# Mutating a nanobody against a thioredoxin family protein

The target is a thioredoxin family protein from Pseudomonas qingdaonensis.

Target sequence: VSAWQTVNTPAALDGLLAEARAAGQPLLLDWYADWCISCKVIKHDVLGDPAVQAQLQGYRLVRFDITESNAEQRALLDRYQLFGPPGFLVFAANGSEKTDSRVIGEVKAGEFAEHLARIRSEVGL

Starting nanobody, numbered sequentially rather than by an antibody scheme: EVQLQESGGGLVQAGGSLRLSCAASGSISSINIAGWYRQAPGKQREVVAVIYDSGSTEYVDSVKGRFTISRDNAKNTVYLQMNSLKPEDTAVYYCNVVFGRLGAKNEWGKGTLVTVSS

Predicted starting complex, target first:
Amino acid sequence: VSAWQTVNTPAALDGLLAEARAAGQPLLLDWYADWCISCKVIKHDVLGDPAVQAQLQGYRLVRFDITESNAEQRALLDRYQLFGPPGFLVFAANGSEKTDSRVIGEVKAGEFAEHLARIRSEVGL
Amino acid sequence: EVQLQESGGGLVQAGGSLRLSCAASGSISSINIAGWYRQAPGKQREVVAVIYDSGSTEYVDSVKGRFTISRDNAKNTVYLQMNSLKPEDTAVYYCNVVFGRLGAKNEWGKGTLVTVSS
């Protein structure tokens, strides 16, 4: 999934969210860290799966890299009420987060593809 | 619908201990990740302790060695054992529990007040 944009500051994330909203583009936010074993499994096995890749079409794909675990990054996790990676947050084309569609913890490719398919029209795809 | 019931707060002298409990009831997806936050007067809410479904735990530095988070999956209950309490631990403590993985839902407790007198 070569289209992922990786950022590691709240300001950079907020900028990408604003851009996606202005473009009417839904956004998928991946919470990632190098020390997160589940994140590496998801990146390789789930995000690389062809059925998942098909469902990712149309999304702005953003990865927030929290490897440093600094205070700024922790404050952002707290703002989103997240404990840490792994996790996916979904933002609809109008810029609002679809909070009932979060994916937290390890998931399998088939489950993730089905989840994305279920929410596709709701996010504006 | 899941509801969280917190208990165990109160007034305690510095050096004392309290045990907070957060019991989940209602329609049950399994507990995924759970934790405790606190909010002192005039301050932002901060995470205190987290327990993952693996059993791994994380703590804010100011409570390491003094607080212990645990859970009892059979009772759908999360605990925070708070030892060696200090006046700076005074806050409203909230549990937060993530249920499920796909369409995961965060649920918050209503908070329980902990007051530590010097």

All structures and binding effects described here are computed, and none has been measured.

## The binder's CDR3 loop

Does A104Q favour binding or disfavour it?

Prediction: It disfavours binding. The binder's Ala104 forms a backbone-to-backbone hydrogen bond with the target's Arg102 and rests against target Ile104. The mutant cannot be placed reliably on the target, so its contacts are unknown. A long, polar glutamine may fit poorly where the two backbones run so close.

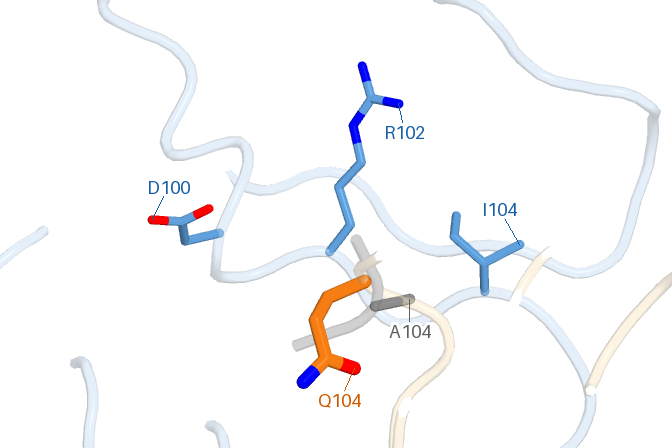
A104Q, with the old side chain in gray, the new one in orange, and target Asp100, Arg102 and Ile104 in blue. Here and below, any dashes link polar atoms that lie close in one sampled model; only those that persist from model to model count as bonds in the text.

How does binding shift, if at all, with L102F?

Prediction: It shifts downward. The binder's Leu102 nestles among the target's Val103, Val107, Glu111 and His115. Phenylalanine is also hydrophobic, but yields no dependable model of the complex. Its broad, rigid ring probably suits this niche less well than a branched leucine.

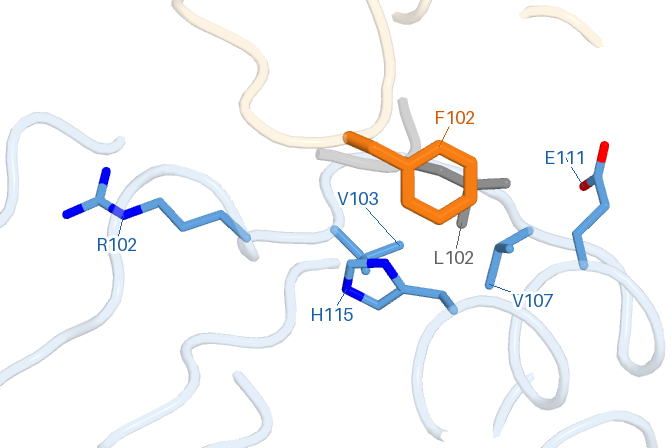
L102F with target Arg102, Val103, Val107, Glu111 and His115.

In which direction does G100N move affinity?

Prediction: Downward; affinity likely drops. The binder's Gly100 only grazes target Ile104, and the mutant's position is uncertain, so contacts explain little. Glycine allows backbone angles that other residues resist, which CDR3 may need here.

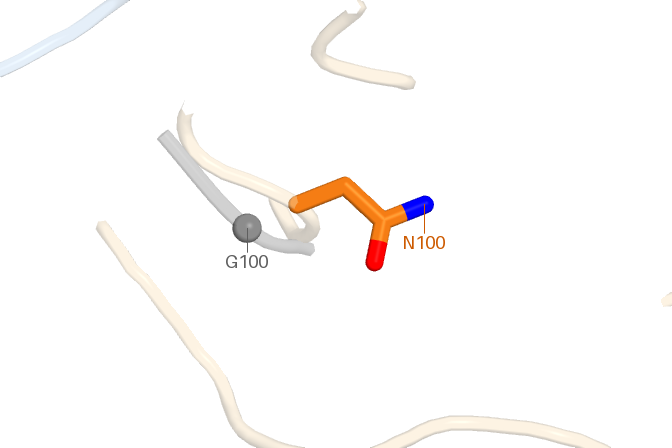
G100N, with no target residue near enough to be drawn.

Does R101M favour binding or disfavour it?

Prediction: It disfavours binding. The binder's Arg101 pairs backbone to backbone with target Ile104, hydrogen-bonds to the backbone of Glu106 and forms a salt bridge with Glu111. No convincing arrangement emerges for the mutant. Methionine is long but uncharged and cannot make that salt bridge, a plausible reason for the decline.

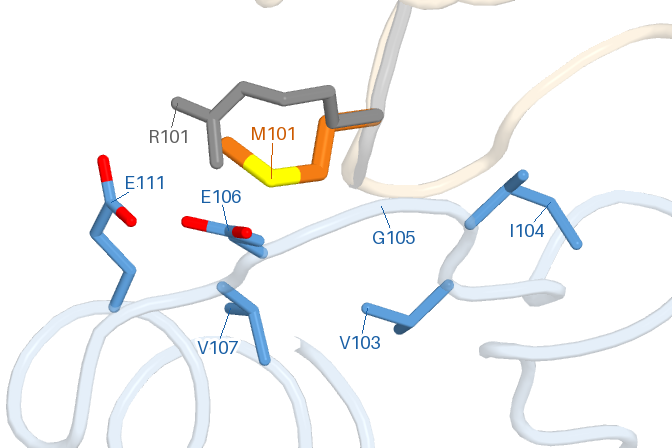
R101M with target Ile104, Glu106, Val107 and Glu111.

How does binding respond to N106D?

Prediction: It shifts sharply downward. The binder's Asn106 hydrogen-bonds to the backbone of target Gln81, whereas the mutant has no well-defined placement. Aspartate has nearly the same shape, but trades a hydrogen-bond donor for a negative charge. If the partner is a backbone carbonyl, that would turn an attraction into a repulsion.

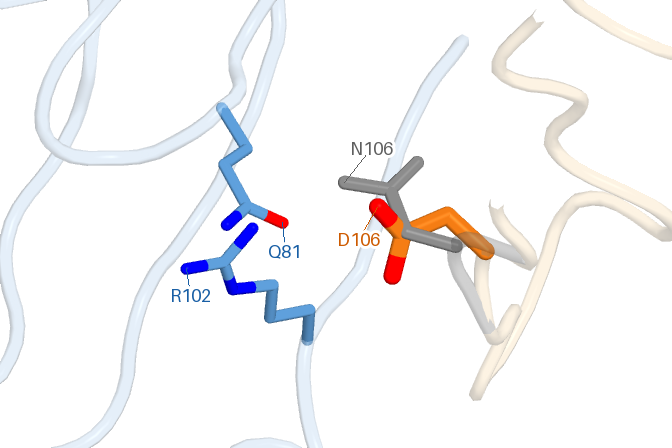
N106D, laid onto the earlier design's pose, with target Gln81 and Arg102.

Which way does G100P move affinity?

Prediction: Downward; affinity likely falls. The binder's Gly100 has little contact to lose, yet the modelled complex again becomes unreliable. Proline restricts the backbone severely. Taken with the asparagine result, this suggests that the loop depends on glycine's conformational freedom.

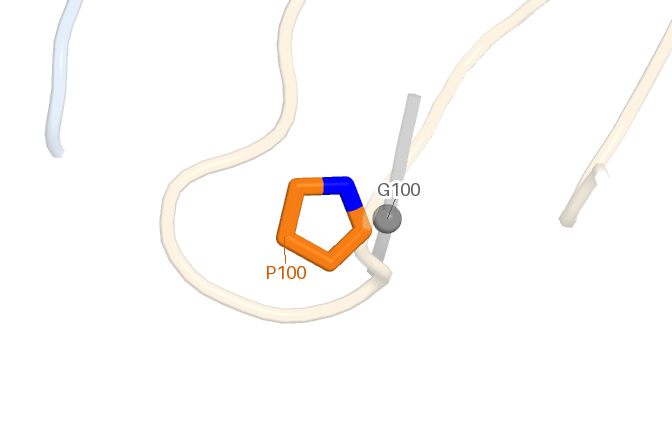
G100P, with no target residue within drawing range.

Does V98I+N106W favour binding or disfavour it?

Prediction: It strongly disfavours binding. The binder's Val98 lies against target Phe83 and Ile104, while Asn106 bonds to the Gln81 backbone. The mutant's contacts cannot be assigned. Isoleucine could crowd a snug spot, and tryptophan replaces a small amide with a bulky ring, but their effects cannot be separated.

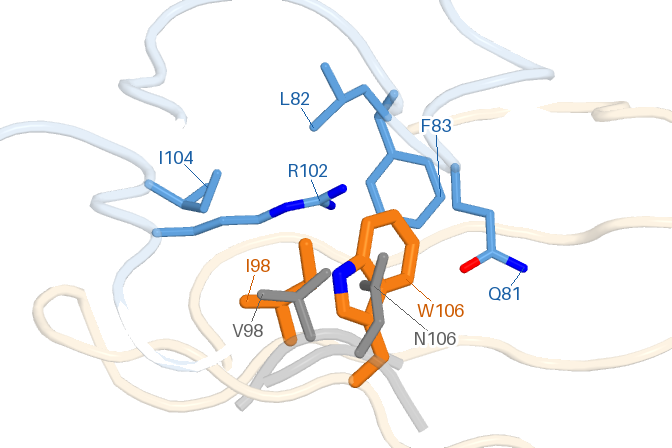
V98I+N106W with target Gln81, Leu82, Phe83, Arg102 and Ile104.

What happens to binding with R101K+G103L?

Prediction: It shifts downward. Beside Arg101, the binder's Gly103 shares a backbone hydrogen bond with target Arg102. The mutant settles into no trustworthy position. Lysine keeps the charge that pairs with target Glu111 but lacks arginine's reach and forked tip, while leucine may strain the loop. Either or both could be responsible.

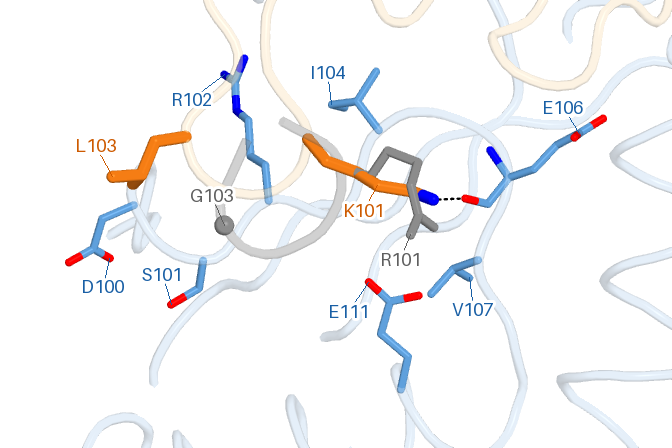
R101K+G103L with target Arg102, Ile104, Glu106 and Glu111.

## CDR1 and CDR2 around the target's Phe83

In which direction does I33M move affinity?

Prediction: Upward; affinity likely rises. In CDR1, the binder's Ile33 touches target Phe83, whereas Met33 reaches both Phe83 and Ile104. The longer, more flexible side chain seems to bridge these hydrophobic residues. CDR2 gains contacts too: binder Tyr52 meets Phe83, and Asp53 lies against target Gly105 and hydrogen-bonds to the Glu106 backbone. This mutant becomes the best design so far.

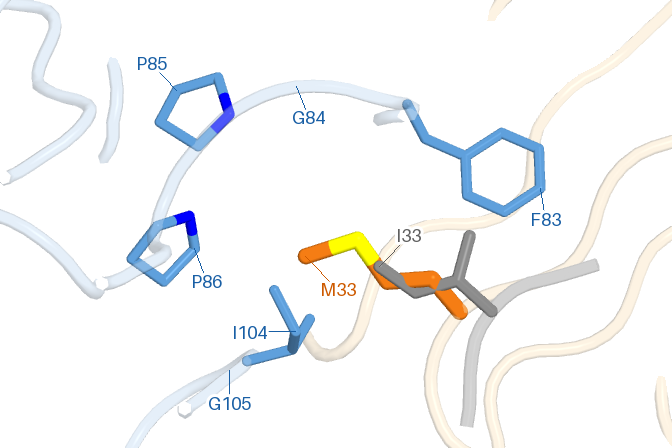
I33M with target Phe83, Gly84, Pro85, Pro86, Ile104 and Gly105.

Does Y52L+G55D favour binding or disfavour it?

Prediction: It favours binding. The binder's Tyr52 covers target Phe83 and Gly84 and hydrogen-bonds to the Phe83 backbone. Leu52 keeps the packing without that bond, so a compact hydrophobic group appears sufficient. Neither Gly55 nor Asp55 makes lasting contact with the target, but binder Glu58 gains a salt bridge with target Arg74. Neither mutation can take the credit alone, and both join I33M in the best design so far.

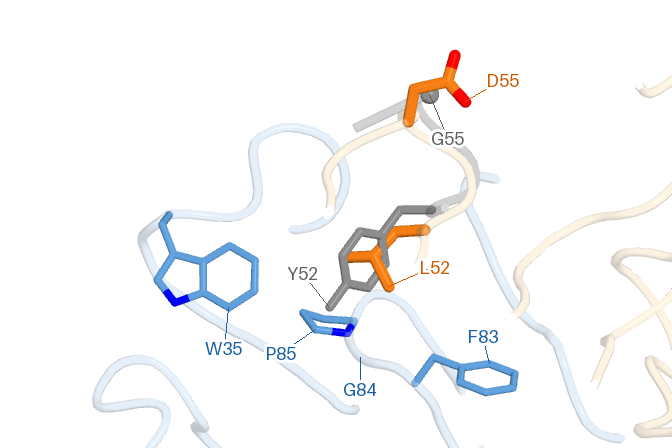
Y52L+G55D with target Trp35, Phe83, Gly84 and Pro85.

How does binding shift, if at all, with A34M?

Prediction: It shifts far downward. The binder's Ala34 just brushes target Phe83, while Met34 makes no stable contact and the nanobody changes position. Binder Asn32 loses its packing against target Ile104, and Leu52 leaves Phe83 and Gly84. New framework contacts, from Tyr37 to the target's Phe83 backbone, Gln44 to Arg74 and Val47 to Trp35, apparently do not compensate. The extra bulk may disturb how CDR1 sits.

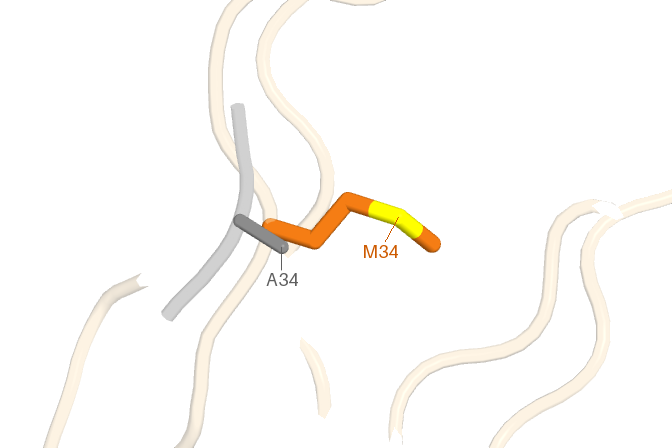
A34M, with the old binder laid onto the new pose and no target residue close enough to draw.

Which way does A34W move affinity?

Prediction: Downward; affinity likely drops a great deal. Trp34 lacks even alanine's light touch on target Phe83, and the nanobody again moves. Its Gln44 and Glu46 meet target Arg74, and Gln44 also reaches Ala75. Meanwhile, binder Asn32 and Met33 lose their packing on Ile104, and Leu52 parts from Phe83. As with methionine, added size seems to cost central contacts.

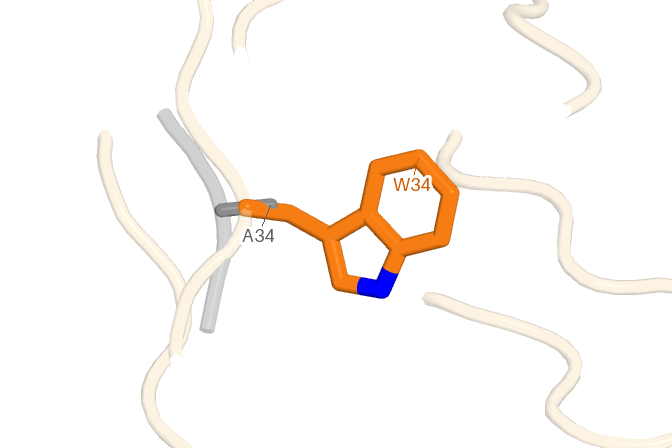
A34W, with the old binder overlaid on the new pose and no target residue near enough to show.

Does A34P favour binding or disfavour it?

Prediction: It strongly disfavours binding. In place of the alanine that skims target Phe83, proline leaves the binder without a credible placement. Proline is fairly small, but lacks a backbone NH and can distort a strand. All three replacements fit the idea that Ala34 supports the binder's local shape.

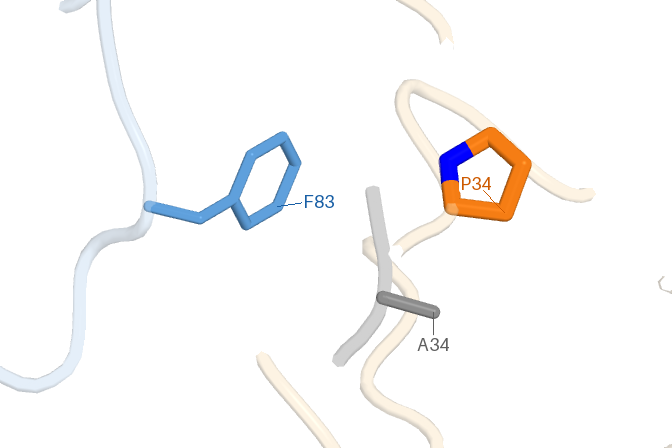
A34P with target Phe83.

How does binding respond to G35L?

Prediction: It shifts steeply downward. The binder's Gly35 makes only glancing contact with target Phe83, and the mutant's arrangement is unresolved. Having no side chain, glycine may leave room for the Phe83 ring that leucine would take away.

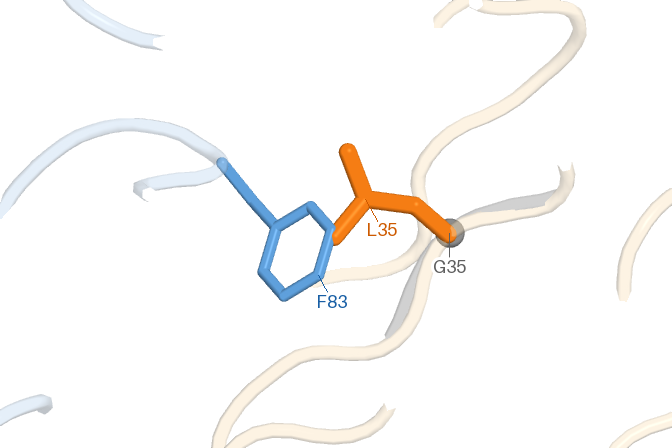
G35L, placed on the earlier design's pose, with target Phe83.

## CDR3 and CDR2 on either side of the interface

In which direction does R101N+A104V move affinity?

Prediction: Downward; affinity likely falls substantially. In the best design so far, Arg101 keeps its links to target Ile104, Glu106 and Glu111 and also touches Val107. Binder Ala104 still adjoins target Arg102 and Ile104. No reliable complex is found for the mutant. Asparagine is short and uncharged, and valine adds bulk beside the paired backbones. Both ideas agree with the earlier single mutants, though each mutation's share is unknown.

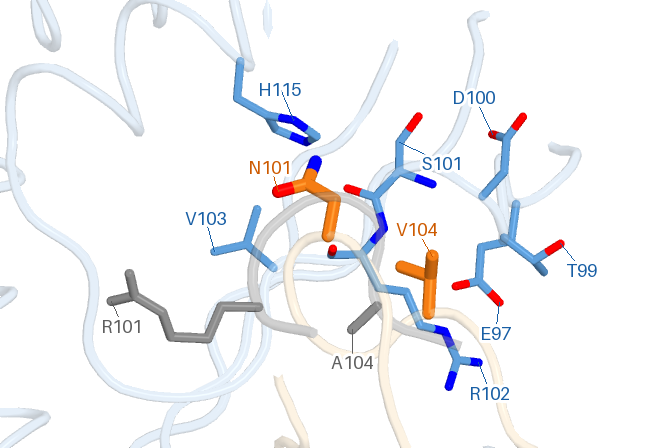
R101N+A104V, laid onto the earlier design's pose, with target residues including Asp100, Arg102, Val103 and His115.

Does D53L favour binding or disfavour it?

Prediction: It strongly disfavours binding. The binder's Asp53 sits against target Gly105 and hydrogen-bonds to the Glu106 backbone. The mutant cannot be positioned with any certainty. Leucine's side chain cannot accept a hydrogen bond, so it probably leaves a polar backbone group without a partner.

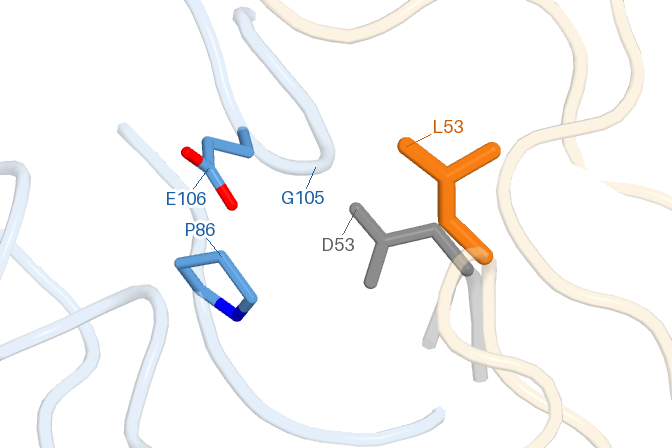
D53L, overlaid on the earlier design's pose, with target Pro86, Gly105 and Glu106.

What happens to binding with S56Y?

Prediction: It shifts upward. In CDR2, the binder's Ser56 has no persistent contact with the target, whereas Tyr56 reaches target Trp35. A broad ring against tryptophan probably buries nonpolar surface and extends the interface. The mutation is kept in the best design so far.

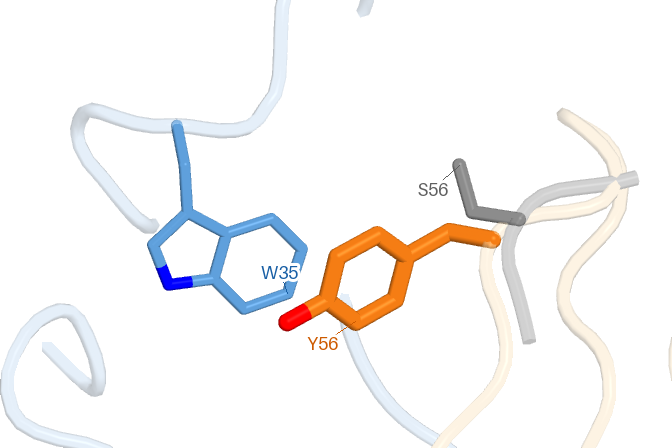
S56Y with target Trp35.

## The interface as a whole

The best design overall carries I33M+Y52L+G55D+S56Y. Its predicted binding is much better than that of the starting nanobody, although the modelled interface is only moderately certain.

Final sequence: EVQLQESGGGLVQAGGSLRLSCAASGSISSINMAGWYRQAPGKQREVVAVILDSDYTEYVDSVKGRFTISRDNAKNTVYLQMNSLKPEDTAVYYCNVVFGRLGAKNEWGKGTLVTVSS

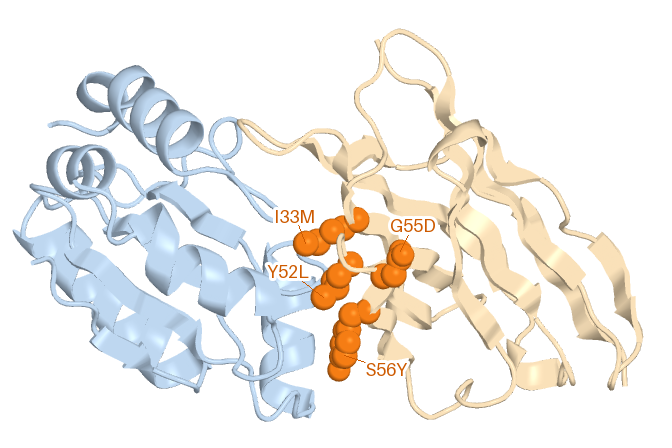
The whole final complex, with the target in pale blue, the binder in pale orange and the side chains that differ from the start as orange spheres.

The predictions favour a hydrophobic cradle for the target's Phe83, built from binder Met33, Tyr37, Val50, Leu52 and Val98, together with the polar Asn96. Met33 and Val98 also cover target Ile104, which makes a long, flexible side chain useful at position 33. The patch extends to target Trp35, met by Leu52 and an aromatic residue at binder position 56.

In CDR3, the predictions favour backbone pairing of binder residues 101, 103 and 104 with target Ile104 and Arg102. They also favour arginine at 101 facing target Glu111, and leucine at 102 against target Val103, Glu111 and His115. Polar contacts surround this core: binder Asp53 bonds to the target's Glu106 backbone, Asn32 to the Ile104 backbone, and Asn106 and Trp108 to Gln81, while Glu58 pairs with Arg74.

The changes to avoid, as modelled, are enlarging the binder's Ala34, Gly35 or Ala104, replacing Gly100, and putting phenylalanine at 102. Removing the charge at 101, adding a negative one at 106 and making position 53 hydrophobic are also disfavoured. Small residues with hardly any target contact can still matter, so the predictions favour preserving them and adding packing where there is room, as at positions 33 and 56.